Mutational analysis of a minibinder against a GAF domain-containing protein

The target is a GAF domain-containing protein from unclassified Acidobacteriota.

Target sequence: MARVIAEMVKDKPMDSALGNQVAGAIAKNFKVKPDEVAILKMAPTGRQLEFIVPEKLGKVGTIPMTSTNALAVRTARDRKAEFINNFTAATHPTVFEAVKLSKEAGDPIQKIVSVPVLAEGKTVGILQVSRKGKTTQAAGADFSAKDVEELNQIASALSKCLQTG

Starting binder sequence: GKKRRIRSLEIDWNIKLNPKFREQADEVADYFIKEYVGPENVVGYEIIYGEVFEVDDKKYIKITIIIYYIVED

Predicted starting complex, target first:
């Protein structure tokens, strides 16, 4: 998979169109849905993470590197891959008046792999693959160290592409 | 167990400055409610608008989104 990704992105800057193609290939490899892959780029100043995928978040804003709660920030800061198979603790219905603008029921992330994209020992981006579900069991299989190894190889194939731009 | 508690989740975000930034802030809140908590567990949320700042010739508004949600022991 990493060799396919490397050829796909060869000599190209990462934009949303290429990001969606890469995310699609990653989703197919991990047997997850396209909305279960995220690709982020470190901004040139090193002060914020920019979403390439999903594009809709990238159009409206960024994650500050000062965030204390964002997994992507921890991955970028620590430069260390990790997986979490019990990501959300919320399992009970919320009363309808509590959701101000959400019109669609959606399943939260239950399991996630988060890996840094490194170039010359610096974080240039983040790759995340998740499994969503109403429960941890409904979200499908646990992630493992093998999934981290595969995603790290893909991340290495993206380092040059995420470095430019 | 069936004890219910209210917890909060704080999310820091930089909104790109534009005439619709308040509407977009609500959309970002909705996204993270769906992704992190699930809309069935949300009690409510609030958005605290902070300072305008500039990075790479682009203007942003700092926000903190606080999501209140129910957990059961």
């Amino acid at each position: 998979m990493a060799r396919v990704i490397a050829e796909m992105v060869k000599d190209k800057p990462m934009d949303s169109a290429l990001g969606n193609q890469v995310a699609g290939a990653i989703a197919k490899n991990f047997k997850v849905k396209p909305d279960e892959v995220a690709i982020l780029k470190m901004a040139p100043t090193g002060r914020q993470l920019e979403f390439i995928v999903p594009e809709k978040l990238g159009k409206v804003g960024t994650i500050p590197m000062t965030s204390t709660n964002a997994l992507a920030v921890r991955t970028a800061r620590d430069r260390k891959a990790e997986f979490i198979n019990n990501f959300t603790a919320a399992t009970h219905p919320t009363v309808f008046e509590a959701v101000k603008l959400s019109k669609e029921a959606g399943d939260p992330i239950q399991k996630i792999v988060s890996v840094p994209v490194l170039a010359e020992g610096k974080t240039v981006g983040i790759l995340q693959v998740s499994r969503k579900g109403k429960t941890t069991q409904a979200a499908g299989a646990d992630f493992s160290a093998k999934d981290v190894e595969e995603l790290n190889q893909i991340a290495s194939a993206l380092s040059k592409c995420l470095q430019t731009g | 167990g069936k004890k219910r508690r209210i917890r909060s989740l704080e999310i820091d975000w930089n909104i790109k400055l534009n005439p619709k930034f308040r509407e977009q802030a609500d959309e970002v809140a909705d996204y993270f409610i769906k992704e992190y908590v699930g809309p069935e567990n949300v009690v409510g949320y609030e958005i605290i608008y902070g300072e305008v700042f500039e990075v790479d010739d682009k203007k942003y508004i700092k926000i903190t989104i606080i999501i209140y949600y129910i957990v059961e022991d």

All structures and outcomes described here come from computed models of the interface, not from measurements.

1. I15M, K16W and E40L leave the modelled interface about level, and the starting design is kept. Binder Met15 packs against target Val60, which isoleucine only grazed. Trp16 keeps the backbone pairing with Val60 but loses lysine's hydrogen bond to target Gly58, while Leu40 gives up a salt bridge to target Lys134. Added nonpolar contact may offset the polar losses.

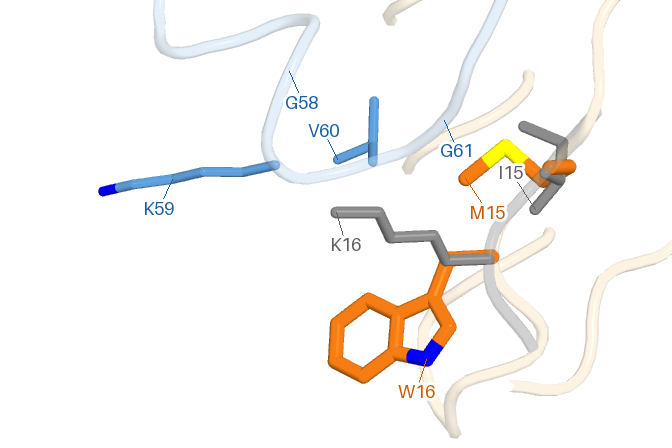
K16W and I15M beside target Gly58 to Gly61, with old side chains gray, new ones orange and target residues blue. Throughout, dashed lines are the polar contacts of just the one model drawn; the description keeps to bonds found in a majority of the models.

2. V37L, Y45E and Y60T are strongly disfavored by the calculation, which finds no reliable binding arrangement. In the starting binder, Val37 lies at the edge of target Pro108, Tyr45 rests against target Lys100, and Tyr60 hydrogen-bonds to target Gln48. Removing both aromatic strand residues may cost contacts or destabilize the fold, but the effects cannot be separated.

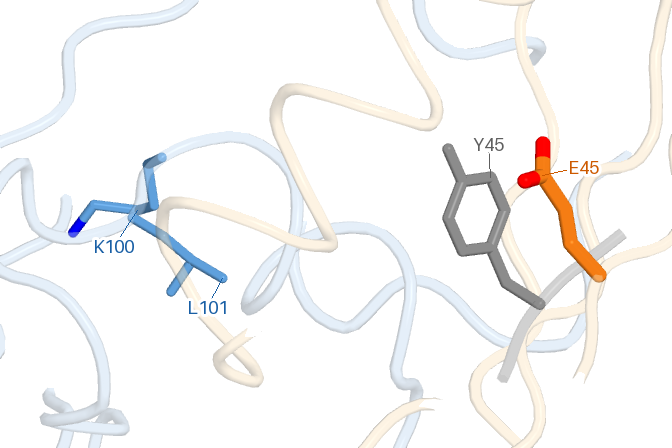
Y45E with target Lys100 and Leu101.

3. With S8K, Y31F and V55D, the modelled interface improves, and all three are carried forward. Binder Asp55 replaces a marginal valine contact with hydrogen bonds to target Thr45 and Gln48 and a salt bridge to Arg47, a natural match for a carboxylate. Lys8, in the binder's first strand, gains backbone pairing with target Pro93 and packing against Val95. Helical Phe31 retains tyrosine's contacts with target Pro54 and Leu57. Any of these mutations may contribute.

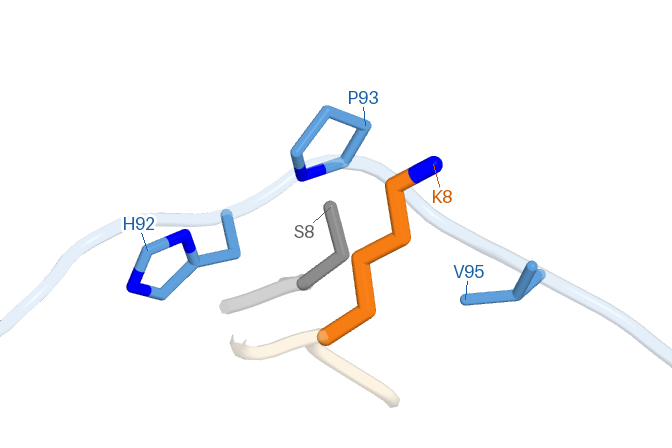
S8K with target His92, Pro93 and Val95.

4. W13H, N14T and E46W are computed to be highly unfavorable, leaving no dependable model of the complex. Binder Trp13 ordinarily lies against target Phe51, Leu57 and Gly61 to Ile63, a largely nonpolar surface that the smaller, more polar histidine would probably cover poorly. Threonine may also be unable to reproduce Asn14's hydrogen bonds to target Gln48 and Thr62. Binder Glu46 had no lasting contact.

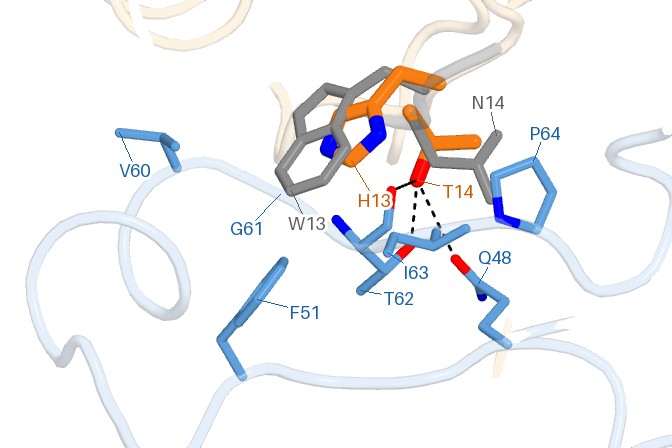
N14T and W13H with target Gln48, Phe51 and Val60 to Pro64.

5. The modelled interface deteriorates with K8V, Q24M and Y45Q. Binder Val8 loses the links to target Pro93 and Val95, and neighboring Arg7 leaves target His92. Met24 touches target Val60 just as glutamine did, and position 45 is out of contact before and after. Weaker attachment of the first strand is a plausible cause.

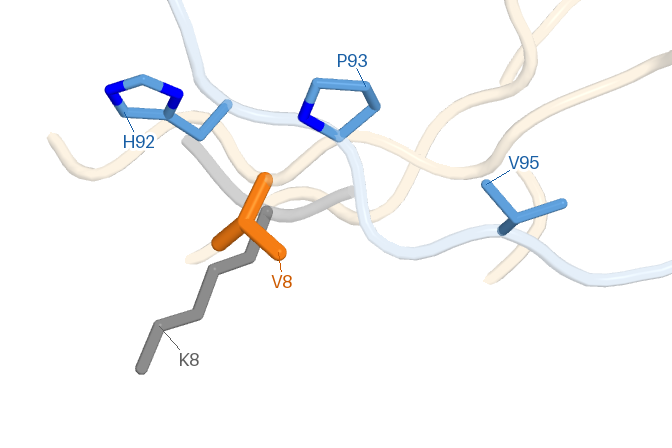
K8V with target His92, Pro93 and Val95.

6. N14Q, K16N and E35D are disfavored, although each preserves much of the original chemistry. Binder Gln14 still hydrogen-bonds to target Gln48 and Thr62, Asn16 bonds to the backbone of target Lys59 instead of Gly58, and Asp35 keeps the salt bridge to target Lys132. However, the binder shifts, and its Lys8 loses backbone pairing with target Pro93. Altered side-chain lengths may preserve local bonds at the expense of the overall fit.

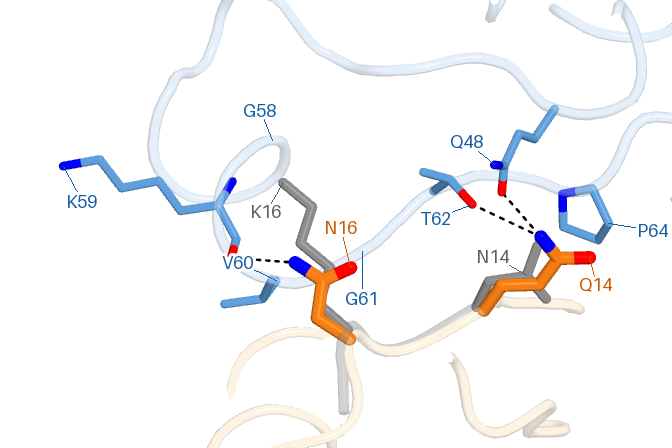
N14Q and K16N with target Gln48, Gly58 to Thr62 and Pro64.

7. D12T, N14Q and Y68L prove strongly unfavorable in the calculation, and the binder cannot be placed with confidence. Binder Asp12 and Asn14 both contacted target Pro64, whereas Tyr68 had no persistent partner. Because Gln14 still allowed a modelled complex in trial 6, the changes at 12 or 68 probably contribute.

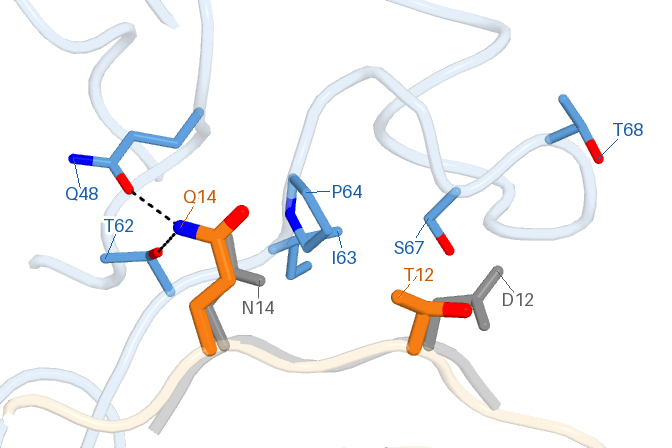
N14Q and D12T with target Gln48, Thr62 to Pro64, Ser67 and Thr68.

8. For N14E, Y45L and D56N, the modelled interface deteriorates sharply and no credible placement remains. Glutamate at binder position 14 is longer than asparagine, is charged, and lacks the amide's hydrogen-bond donor, so it may fit poorly against target Gln48 and Thr62. Binder Tyr45 had no stable contact, and Asp56 only brushed target Pro44 and Thr45.

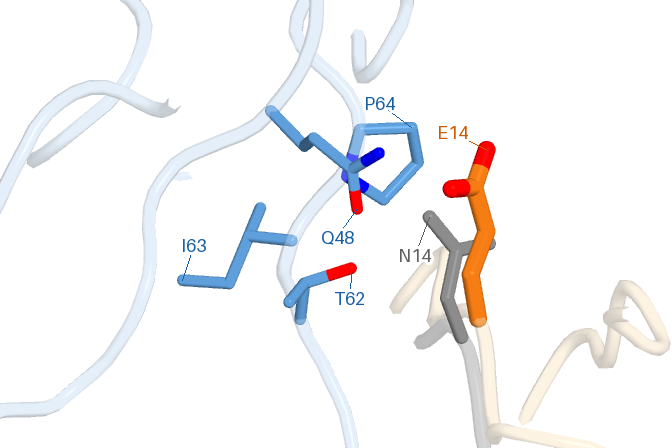
N14E with target Gln48, Thr62, Ile63 and Pro64.

9. The calculation disfavors D26F, Y68F and Y69F. Binder Phe68 gains nonpolar packing against target Val95 and Phe96, but Phe26 and Phe69 find no steady partner. Meanwhile, binder Lys8 loses its backbone bond to target Pro93, and Pro39 leaves target Ala105. The new hydrophobic contact appears insufficient to offset the other changes.

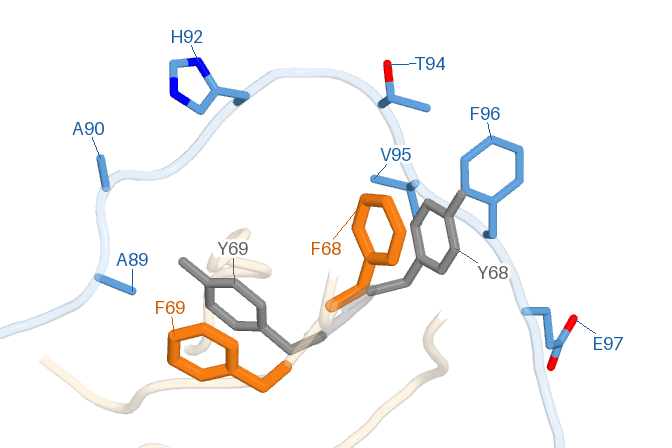
Y68F and Y69F with target Ala89, Ala90, His92 and Thr94 to Glu97.

10. I6L, D30T and Y45H make essentially no computed difference and are not retained. Binder Leu6 reaches target Phe96, where isoleucine only skirted Pro93 and Thr94. Thr30 comes marginally near target Glu104, and His45 remains out of contact. The added peripheral packing brings no net benefit.

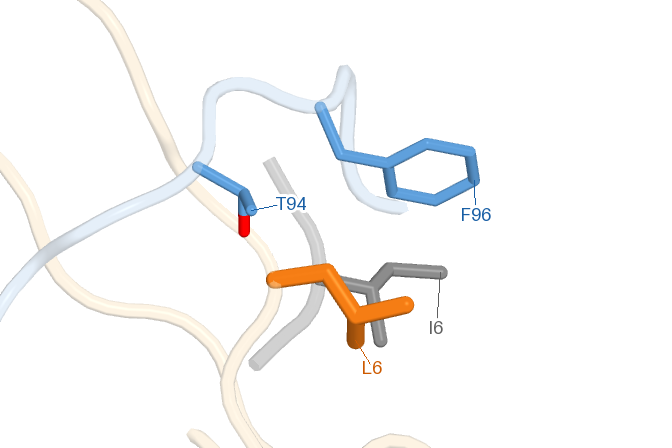
I6L with target Thr94 and Phe96.

11. K16E, Y45F and Y68W are computed to be unfavorable. Binder Glu16 loses both the hydrogen bond to target Gly58 and the backbone pairing with Val60. A carboxylate cannot donate to a backbone carbonyl as lysine can, which may contribute, although trial 1 tolerated losing that bond while the pairing survived. Binder Asn14 also loses a hydrogen bond to target Thr62, and neither new aromatic residue engages the target.

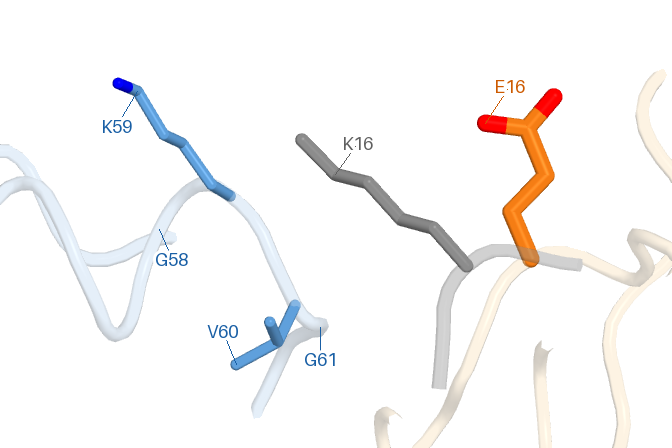
K16E with target Gly58 to Gly61.

12. The modelled interface deteriorates markedly with D30Y, Y45L and D55Y. Binder Tyr55 rests against target Gln48 but forfeits aspartate's hydrogen bonds and its salt bridge to target Arg47. The binder shifts, detaching Arg7 and Lys8 from the target, while positions 30 and 45 remain uninvolved. Together with trial 3, this suggests that a small acidic side chain suits position 55.

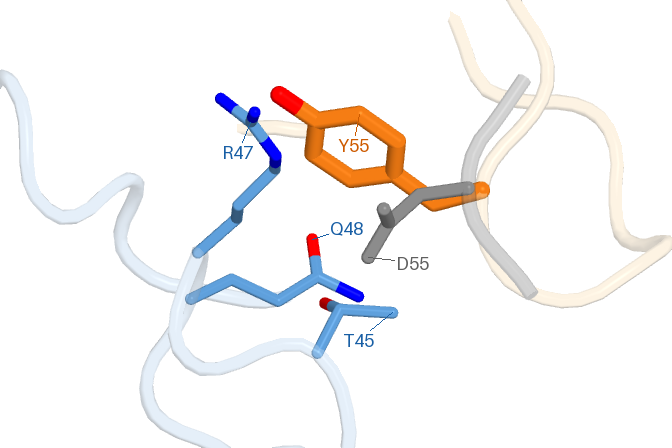
D55Y with target Thr45, Arg47 and Gln48.

13. K8L, E46W and Y69F are disfavored by the calculation. Binder Leu8 touches target Thr94 in place of lysine's contacts with Pro93 and Val95, and Trp46 and Phe69 have no lasting partners. As in trial 5, a branched nonpolar residue at position 8 fails to maintain the backbone pairing, which may explain the decline.

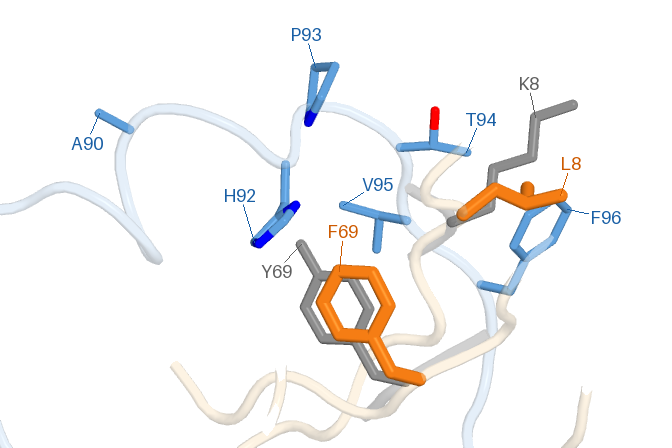
K8L and Y69F with target Ala90 and His92 to Phe96.

14. L9R, G44A and E46Q yield an unfavorable computed result. Binder Arg9 loses leucine's packing against target His92, and the adjacent Arg7 and Lys8 also disengage. Positions 44 and 46 make no steady contact in either form. A long, charged side chain at position 9 may unsettle this part of the strand.

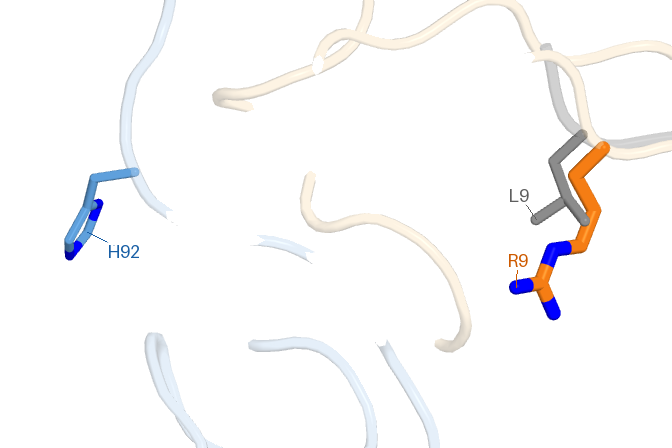
L9R with target His92.

15. With F31E, E40Q and Y45E, the modelled interface deteriorates. Binder Glu31 forms a salt bridge to target Lys56 but abandons the nonpolar contacts with Pro54 and Leu57. Gln40 and Glu45 have no stable partners, and binder Lys8 again detaches. An exposed charge pair is probably a poor substitute for aromatic packing here.

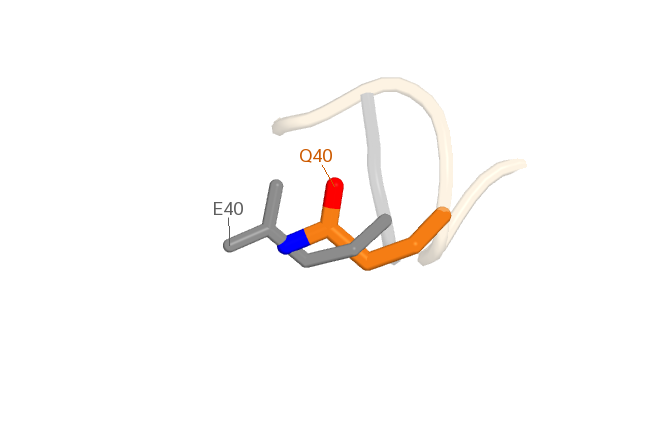
E40Q, with the old binder superimposed on the new pose and no target residue near enough to draw.

16. E10D, P39S and E40Y are favored by the calculation and join the best design so far. In a binder loop, Tyr40 trades glutamate's marginal approach to target Lys134 for packing and a hydrogen bond with His92, as its ring and hydroxyl allow. Ser39 sits more loosely than proline near target Glu104, and Asp10 preserves the backbone bond to target Asn69. The binder shifts, bringing Val42 against target Leu101 and releasing Lys8, whose contacts are therefore dispensable in this arrangement.

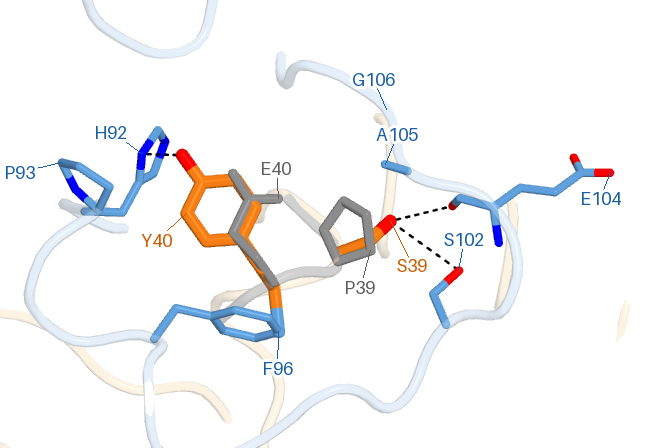
E40Y and P39S with target His92, Pro93, Phe96, Ser102 and Glu104 to Gly106.

17. I15T, Q24M and Y40E are computed to be unfavorable. Binder Glu40 forms a salt bridge to target Lys134 and touches Ser102, but the His92 contacts disappear, and binder Val42 leaves target Leu101 as the pose changes. Thr15 and Met24 relate to target Val60 much as their predecessors did. This reversal supports, without isolating, a role for Tyr40.

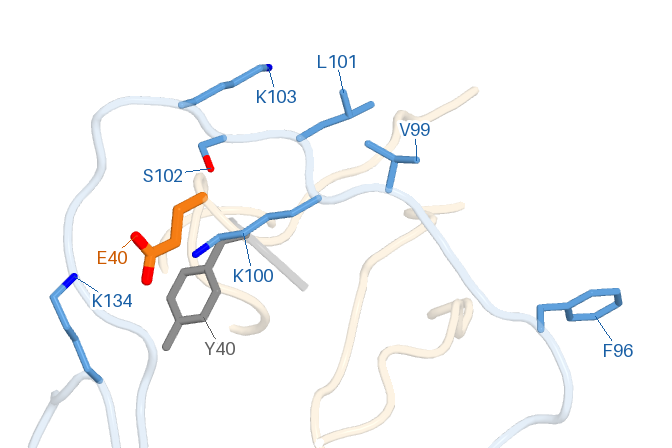
Y40E with target Phe96, Val99 to Lys103 and Lys134.

18. The modelled interface improves with Q24D, D30E and G44S, all of which are retained. On the binder helix, Glu30 hydrogen-bonds to and packs against target Ser102, which the shorter aspartate scarcely reached. Asp24 keeps its contact with target Val60, now joined by binder Val28, while Ser44 has no steady partner. Glutamate's extra reach is a plausible source of the gain.

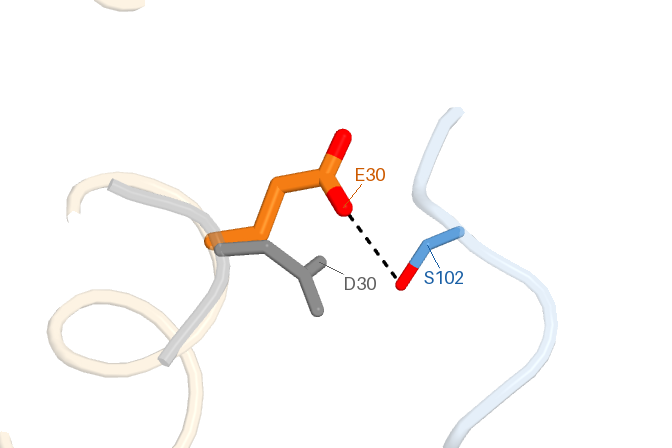
D30E with target Ser102.

19. N14A, F31W and D56E are strongly disfavored by the calculation. Binder Ala14 keeps the backbone pairing with target Thr62 but cannot make side-chain hydrogen bonds to it or to Gln48. The bulkier Trp31 retains target Leu57 but loses Pro54. Glu56 reaches target Pro44 and Thr45, yet comes close to the like-charged target Glu50. Each could contribute to the loss.

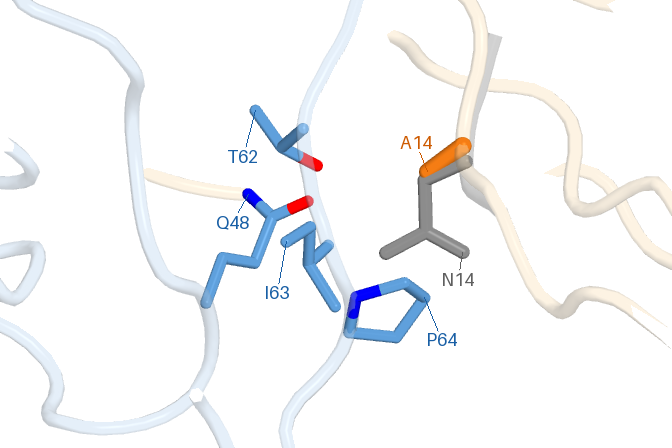
N14A with target Gln48, Thr62, Ile63 and Pro64.

The best design overall is that of trial 18, carrying S8K, E10D, Q24D, D30E, Y31F, P39S, E40Y, G44S and V55D. Its interface is confidently predicted and is computed to be far more favorable than the starting one.

Final binder sequence: GKKRRIRKLDIDWNIKLNPKFREDADEVAEFFIKEYVGSYNVVSYEIIYGEVFEDDDKKYIKITIIIYYIVED

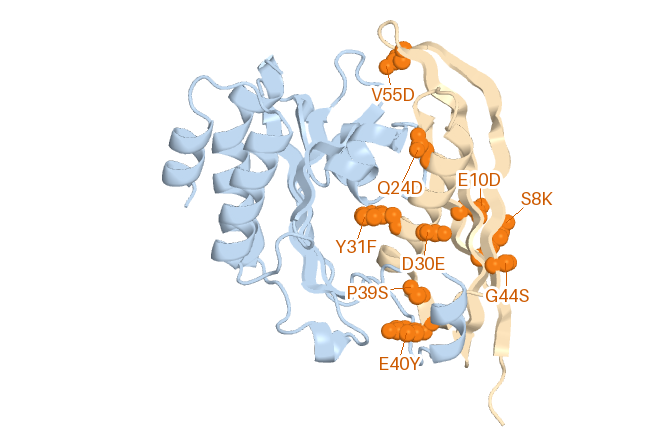
The final complex, with the target pale blue, the binder pale orange and side chains that differ from the start as orange spheres.

Against this target, the predictions favor a binder strand that pairs with target Val60 and Thr62 through positions 16 and 14. Binder Trp13 supplies a large aromatic surface for target Phe51, Leu57 and Ile63, and Asn14 supplies a short amide for Gln48 and Thr62. Every trial replacing either residue was unfavorable, though always alongside other mutations. Lysine suits position 16, where tryptophan also appears tolerated.

Around this core, the models favor Asp55 against target Thr45, Arg47 and Gln48, and a moderately sized aromatic, Phe31, against target Pro54 and Leu57. Binder Glu30 and Lys34 hydrogen-bond to target Ser102, Glu35 pairs with target Lys132 and Ile109, and Tyr36 packs against target Phe87. Tyrosine is preferred at position 40, although in the final model it lies against target Val95 rather than His92.

The predictions argue against trading aromatic packing at 31 or 40 for a salt bridge, placing a bulky neutral residue at 55, or introducing glutamate at 14, 16 or 56. Extra hydrophobic contact at the periphery brings no evident benefit in these trials.